# Nanobody edits against Arabidopsis CPL3

The target is RNA polymerase II C-terminal domain phosphatase-like 3 (CPL3) from Arabidopsis thaliana.

Target sequence: FASQKLSLVLDIDHTLLNSAKFNEVESRHEEILRKKEEQDREKPYRHLFRFLHMGMWTKLRPGIWNFLEKASKLYELHLYTMGNKLYATEMAKLLDPKGVLFNGRVISKGDDGDPLDGDERVPKSKDLEGVMGMESSVVIIDDSVRVWPQHKMNLIAVERYLYFPCSRRQFGLLGPSLLEL

Starting nanobody, numbered sequentially along the chain: EVQLVESGGGLVQPGGSLTLSCAASGFTFSSYWLAWYRQAPGKKRELVAGISYGGSTVYMDSVKGRFTISRDNAKNSVYLQMNSLRAEDTAVYYCATYEYPYRGETFDYWGQGTLVTVSS

This is the structural model for those sequences.
């Protein structure tokens, strides 16, 4: 009867992880990344991935594995990305290799835009339409307040996770990225 | 200038087959994610199949086992082989590419579409 969990909606990019395309990474950083990935592969919980089939590097936010384990005991977990379904599917596999955390609760908005309207090709906001349960029982973790015009009361805004130099430039930030430290 | 041009659409009977093609130009094809979307009259556009930079694929459930996406990087082309076609597959099919799909707010380019009609 009363064993329902609250829903936790998790943004992916810059919240749980940071990704960069191969062609956005300078040669000197690529060399560093390959060495770090080799060392990371020997650890029980990996945080740095080179996805040849995706053409990108992905760095998980520190503490992610412990967070997901604890959160799954308290909340019904949802992934919610402005990215497309192909990307969302691959990131869900990465974050949930045993398939026990999200159980298909993966929402992607990147396919919802109008392909023939330049300004409307990509969805501009998120909402809770695809999230089952009472809206008042949903918690949202996202680095972007702007994408949640309607559900700000549910939102816990987190500091943007920017590991790669290209990601810092995307947001207009100066100084070294976490990769460079 | 980046362009995606679809072809291969047409009228086909239920149970039939079609191959859709999308010719790409104006970008480094091998570094892009590619997808086929479709939109039926009065329906939302939906992802049909996607293929990553390295050839990994995803399919919507209703087409899995019937449709196959593939890419030919030498010809800058992506294909959708559609078998065992059904009336519900009737739609305009769009080729699309994603340079940066994990940013969530960027589609790179879309074609203008090719019509597939499945009717007796």
């Amino acid at each position: 009867f009363a064993s329902q969990k609250l829903s936790l909606v998790l943004d992916i990019d810059h919240t749980l992880l940071n990704s960069a395309k191969f062609n956005e990474v300078e040669s000197r950083h690529e060399e560093i990344l390959r060495k770090k990935e080799e060392q990371d592969r020997e650890k029980p919980y990996r945080h740095l991935f080179r996805f040849l089939h995706m053409g990108m590097w992905t760095k998980l936010r520190p503490g992610i594995w412990n967070f997901l384990e604890k959160a799954s005991k308290l909340y019904e977990l949802h992934l919610y990305t402005m990215g497309n379904k192909l990307y969302a599917t691959e990131m869900a596999k990465l974050l949930d290799p045993k398939g026990v955390l999200f159980n298909g609760r993966v929402i992607s908005k990147g396919d919802d835009g109008d392909p023939l309207d330049g300004d409307e090709r990509v969805p501009k906001s998120k909402d809770l339409e695809g999230v089952m349960g009472m809206e008042s029982s949903v918690v949202i973790i996202d680095d972007s307040v702007r994408v949640w015009p309607q559900h700000k009361m549910n939102l816990i805004a987190v500091e943007r996770y920017l590991y790669f130099p290209c990601s810092r430039r995307q947001f207009g930030l100066l100084g070294p990225s976490l990769l460079e430290l | 200038e980046v362009q995606l041009v679809e072809s291969g659409g047409g009228l086909v009977q239920p149970g039939g087959s079609l191959t859709l093609s999308c010719a790409a130009s104006g970008f480094t094809f091998s570094s892009y994610w590619l997808a086929w979307y479709r939109q039926a009259p009065g329906k939302k556009r939906e992802l049909v199949a996607g293929i990553s930079y390295g050839g990994s694929t995803v399919y919507m459930d209703s087409v899995k086992g019937r449709f196959t996406i593939s890419r030919d990087n030498a010809k800058n082309s992506v294909y959708l082989q559609m078998n065992s076609l059904r009336a519900e597959d009737t739609a305009v099919y769009y080729c699309a590419t994603y340079e940066y799909p994990y940013r969530g707010e960027t589609f790179d380019y879309w074609g203008q579409g090719t019509l597939v009609t499945v009717s007796s």

All structures and outcomes described here are computed predictions, and none comes from an experiment.

## Y53V + G54L + F107Q

The first candidate combines Y53V + G54L in the binder's CDR2 loop with F107Q in CDR3, and it ranks as poorly as the starting design. The edits remove two aromatic rings and replace a flexible glycine with leucine. Neither design can be placed reliably on the target, so there are no contacts to compare. The starting design remains the template, the best design so far and the basis for the next edits.

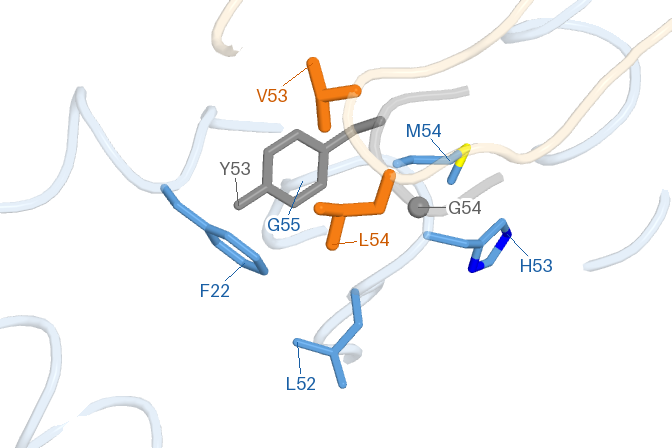
Y53V + G54L is shown with target Phe22, Leu52, His53, Met54 and Gly55, with old side chains in gray, new ones in orange and target residues in blue. Dashes in these pictures mark polar contacts in a single prediction; the description keeps to bonds found in a majority of the models.

## I51L + S52L + Y100R

With I51L + S52L in CDR2 and Y100R in CDR3, the ranking stays just as low. CDR2 becomes more hydrophobic and CDR3 gains a positive charge, but the binding mode remains unresolved. The template is unchanged.

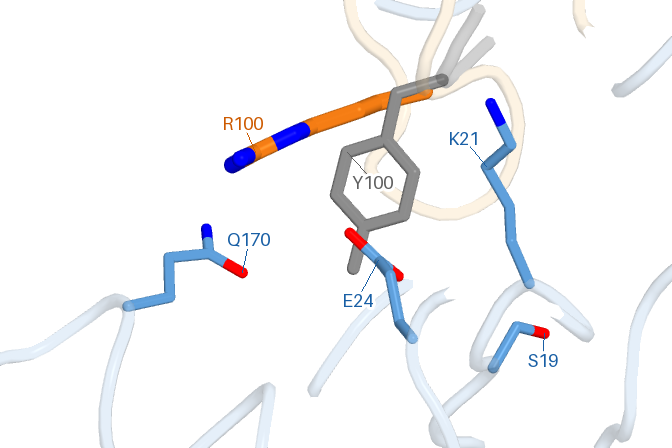
Y100R is shown with target Ser19, Lys21, Glu24 and Gln170.

## Y100R + R103S + T106Y

The CDR3 combination Y100R + R103S + T106Y outperforms the template in silico. In effect, it moves an arginine from binder position 103 to 100 and a tyrosine from 100 to 106. The nanobody's placement is still uncertain, so contacts cannot explain the gain, and no single edit can take the credit. All three are carried forward.

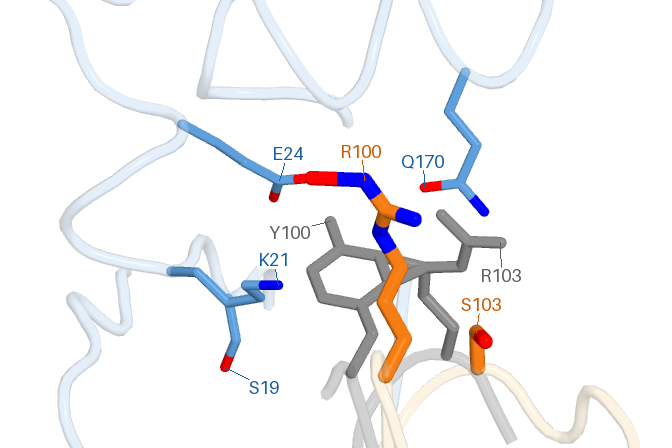
Y100R + R103S appears alongside target Ser19, Lys21, Glu24 and Gln170.

## S31D

S31D, in CDR1, ranks about level with the template. It exchanges a small hydroxyl side chain for a carboxylate, but neither version docks consistently enough to identify a partner on the target. The edit is not kept.

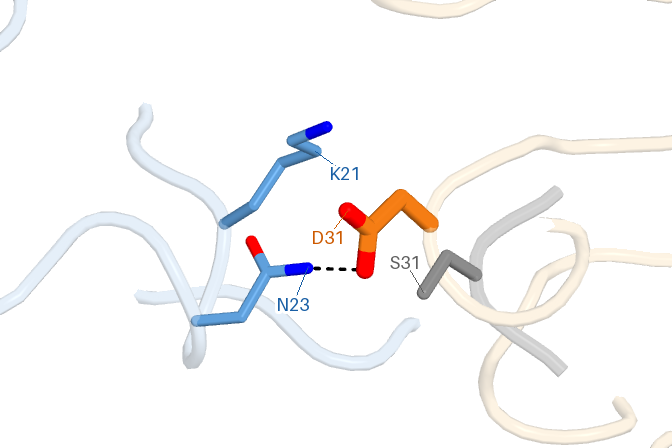
S31D is drawn with target Lys21 and Asn23.

## R100T + S103G

R100T + S103G, both in CDR3, is predicted to diminish binding. The binder loses the long, charged side chain of Arg100 and gains backbone freedom at position 103. Either change could be responsible, and there is no dependable model of the complex to distinguish them. The template retains Arg100 and Ser103.

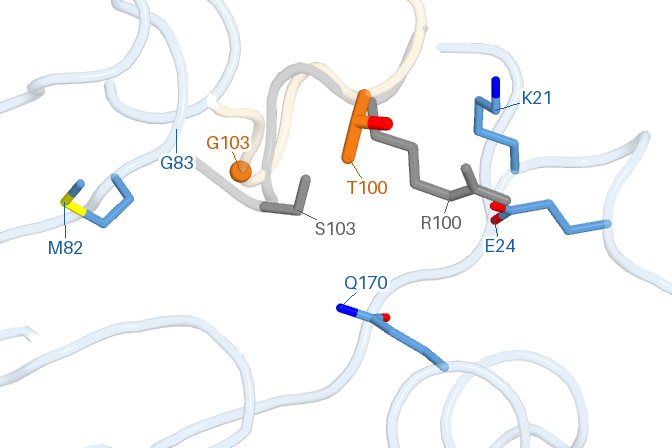
R100T + S103G is shown with target Lys21, Glu24, Met82, Gly83 and Gln170.

## S52Y + M60D

Pairing S52Y in CDR2 with M60D in the framework gives a predicted gain. The nanobody now adopts a defined position on the target. Its Tyr52 lies against target His53, Met54, Leu86 and Glu90, and hydrogen-bonds to Glu90 and the backbone of Leu86.

Tyrosine plausibly suits this mixed surface because its ring can cover nonpolar side chains while its hydroxyl serves polar partners. The leucine tried earlier at this position has no such hydroxyl. Binder Asp60 makes no persistent target contact, although the edits are not tested separately and an indirect contribution is possible. Both enter the template.

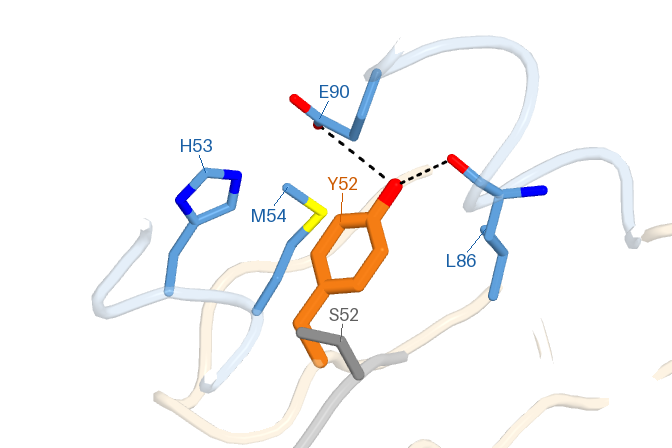
S52Y is drawn with target His53, Met54, Leu86 and Glu90.

## S103G

On its own, the CDR3 edit S103G ranks far worse than the template. Binder Ser103 only grazes target Asp13, His14 and Gln170, yet with glycine the complex no longer has a reliable arrangement. Such light contacts do not explain so large a loss. Added loop flexibility may be costly in this particular sequence, and the template keeps its serine.

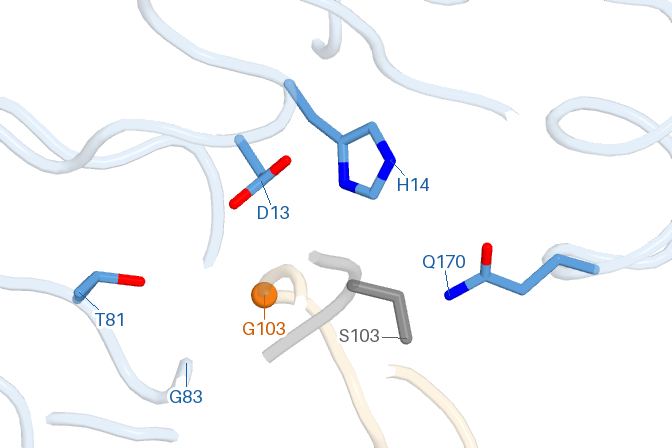
S103G appears with target Asp13, His14, Thr81, Gly83 and Gln170.

## Y53S + G104E

Y53S + G104E, spanning CDR2 and CDR3, leaves the ranking essentially unchanged. Binder Tyr53 rests against target Met54 and Gly55, whereas Ser53 hydrogen-bonds to the Met54 backbone. Binder Gly104 has only marginal contact with target Met82. Its replacement, Glu104, forms a salt bridge with target Arg146 but also approaches the like charges of target Asp11, Asp142 and Asp143.

Elsewhere, new hydrogen bonds link the backbone of binder Ser31 to target Lys21, and binder Arg45 to the backbones of target Asp111 and Asp112. Charge repulsion may offset these additions. The candidate is not adopted.

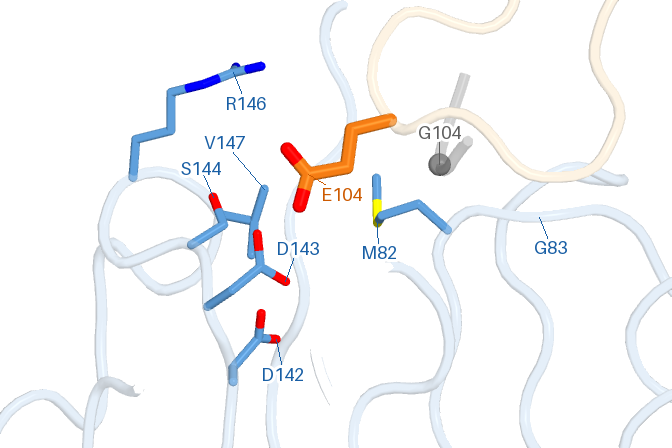
G104E is shown with target Met82, Gly83, Asp142, Asp143, Ser144, Arg146 and Val147.

## P101N

P101N in CDR3 produces a large predicted loss. Binder Pro101 merely brushes target Gly83, Asn84 and Tyr87, but the asparagine variant cannot be positioned with confidence. Proline restricts the backbone, so its likely role is to hold the loop in a shape that presents neighboring side chains to the target. Pro101 stays.

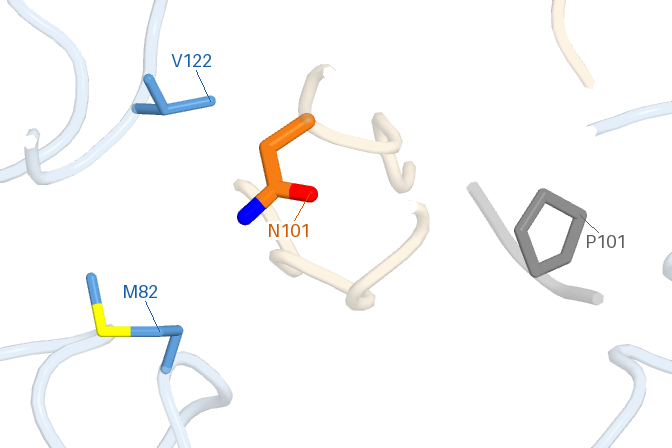
P101N is shown with target Met82 and Val122, with the old binder laid onto the new pose.

## V58W + G104E

The candidate carrying V58W + G104E ranks better than the template. In CDR2, Val58 contacts target Leu86, and the larger Trp58 extends over both Lys85 and Leu86. A broad indole ring is a reasonable match for the leucine and the aliphatic stem of the lysine on this target helix. In CDR3, Glu104 sits against target Met82, which glycine hardly reaches.

The gain comes despite a lost salt bridge between binder Asp108 and target Arg121. The earlier neutral result for Y53S + G104E hints at a contribution from tryptophan, but neither edit is isolated. Both are carried forward.

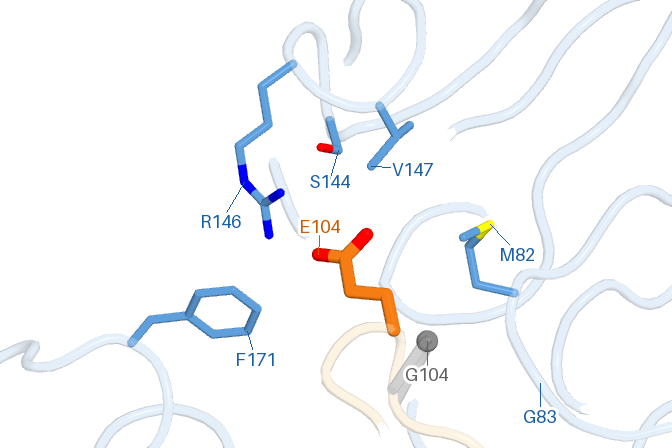
G104E is drawn with target Met82, Gly83, Ser144, Arg146, Val147 and Phe171.

## S31D + S103G

S31D + S103G is predicted to boost binding. In CDR1, Ser31 has only glancing contact with target Lys21 and Asn23, while Asp31 hydrogen-bonds to Asn23. In CDR3, Ser103 skims target Met82 and Gln170, while the Gly103 backbone hydrogen-bonds to target Asp13. Binder Tyr102 also settles against that aspartate, and binder Asp108 regains its salt bridge with target Arg121.

On earlier templates, S31D alone is neutral and S103G alone is strongly unfavorable, so context evidently matters. With Asp31, Trp58 and Glu104 now in the binder, glycine's flexibility may let the loop fit closer without unsettling the complex. The pair joins the template.

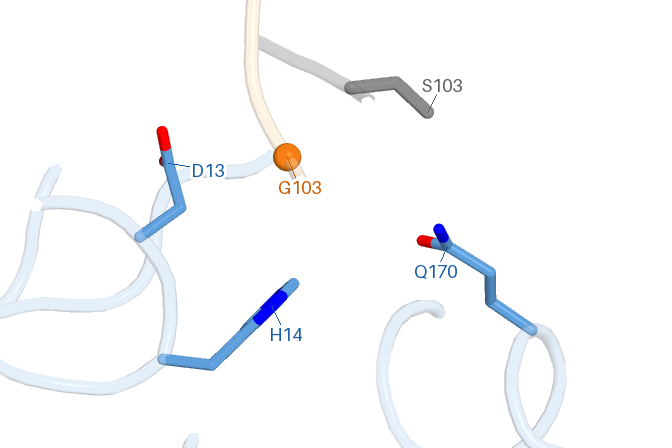
S103G appears alongside target Asp13, His14 and Gln170.

## Y98T

Y98T, near the base of CDR3, underperforms in silico by a wide margin. Binder Tyr98 leans on target Asn84, whereas the shorter threonine makes no lasting target contact.

The effects extend to other loops. Binder Trp33 loses its packing against target Met54 and Tyr87 and its hydrogen bond to the Met54 backbone, and it contacts Asn84 instead. New hydrogen bonds from the binder's Asp31 backbone to target Lys21, and from binder Tyr52 to the target's Tyr87 backbone, do not compensate. The ring of Tyr98 probably helps organize the surrounding interface, and it is retained.

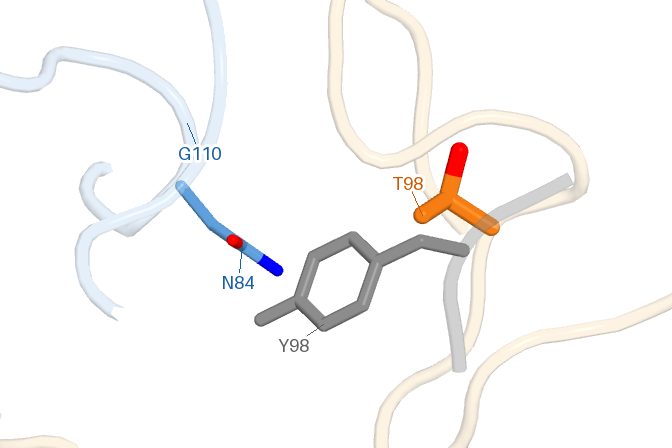
Y98T is shown with target Asn84 and Gly110.

## E105G

The CDR3 edit E105G ranks worse than the template. Binder Glu105 is only just in contact with target Arg146 and Gln170, and Gly105 is similarly peripheral at target Val122. Binder Arg45 gains contacts with target Asp111 and Gly113, binder Arg100 hydrogen-bonds to target Gln170, and binder Glu104 is no longer close to the like charge of target Asp143.

However, binder Tyr52 comes off target Met54, and binder Tyr102 comes off target Asp13. Lost aromatic packing or a looser loop may outweigh the new interactions. The template keeps Glu105.

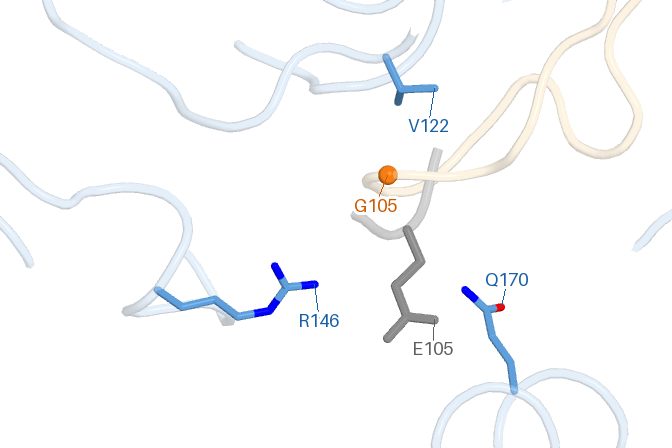
E105G is drawn with target Val122, Arg146 and Gln170.

## Y53S

Y53S alone, in CDR2, yields no appreciable change in rank. Binder Tyr53 covers target Phe22, Met54 and Gly55 and shares a backbone-to-backbone hydrogen bond with target His53. Serine instead hydrogen-bonds to the target's Met54 backbone.

Binder Glu1 gains a salt bridge with target Arg121, while binder Asp31 and Glu105 gain packing against target Asn23 and Arg146, respectively. Binder Leu47, Tyr52 and Tyr102 lose their respective packing against target Lys85, Glu90 and Asp13. These exchanges appear to balance, and the template retains Tyr53.

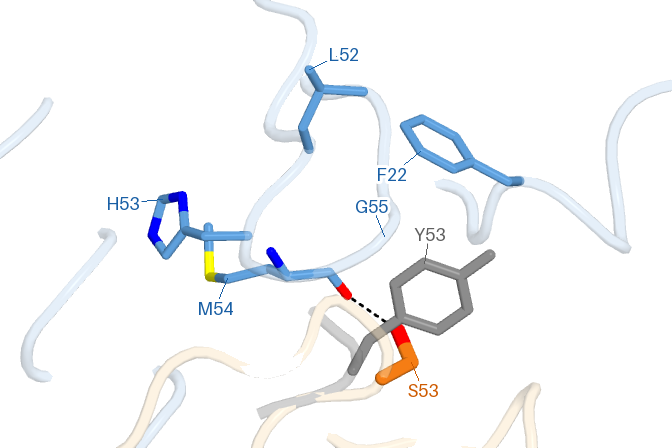
Y53S appears with target Phe22, Leu52, His53, Met54 and Gly55.

## S31D + S52Y + V58W + M60D + Y100R + R103G + G104E + T106Y

The overall best design is the template established by S31D + S103G. It ranks far better than the starting nanobody, and its interface is predicted with moderate confidence.

Final sequence: EVQLVESGGGLVQPGGSLTLSCAASGFTFSDYWLAWYRQAPGKKRELVAGIYYGGSTWYDDSVKGRFTISRDNAKNSVYLQMNSLRAEDTAVYYCATYERPYGEEYFDYWGQGTLVTVSS

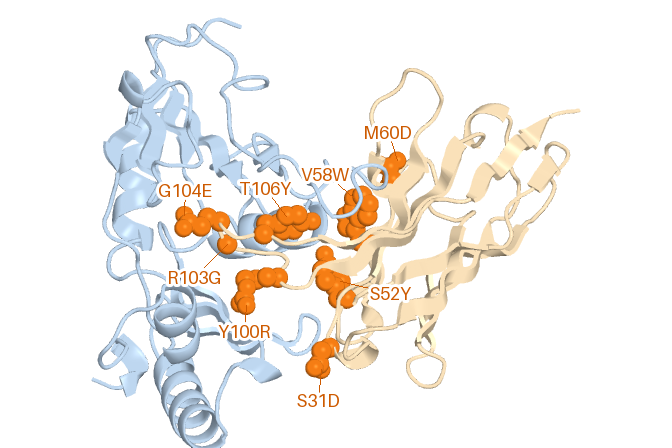
The whole final complex is shown with the target in pale blue, the binder in pale orange and the side chains that differ from the start as orange spheres.

## What the predictions favor

The predictions favor aromatic side chains against the target surface around Met54 and Leu86, supplied by binder Trp33, Tyr52 and Trp58. Position 52 appears to suit a ring that can also hydrogen-bond, while binder position 53 accepts tyrosine or serine. In CDR3, Tyr98 covers target Asn84, Tyr102 spans a patch including target Asp13, Lys21 and Tyr87, and Tyr106 lies against target Gly83 and Gly110.

Polar and charged partners complete the modelled interface. Binder Arg100 pairs with target Glu24, binder Glu104 with target Arg146 and Arg160, and binder Asp108 with target Arg121 and Lys124. Binder Asp31 hydrogen-bonds to target Asn23, and framework Tyr37 and Arg45 engage the target loop from Asp111 to Pro115. Their individual contributions are not established.

The predictions disfavor replacing the binder's Tyr98 ring with threonine, its rigid Pro101 with asparagine, or its Glu105 with glycine, even though the latter two residues scarcely meet the target. An acid at binder position 104 needs care because target Asp143 is nearby. Glycine at binder position 103 is favored only in the company of Asp31, Trp58 and Glu104, and is disfavored in the other settings tested.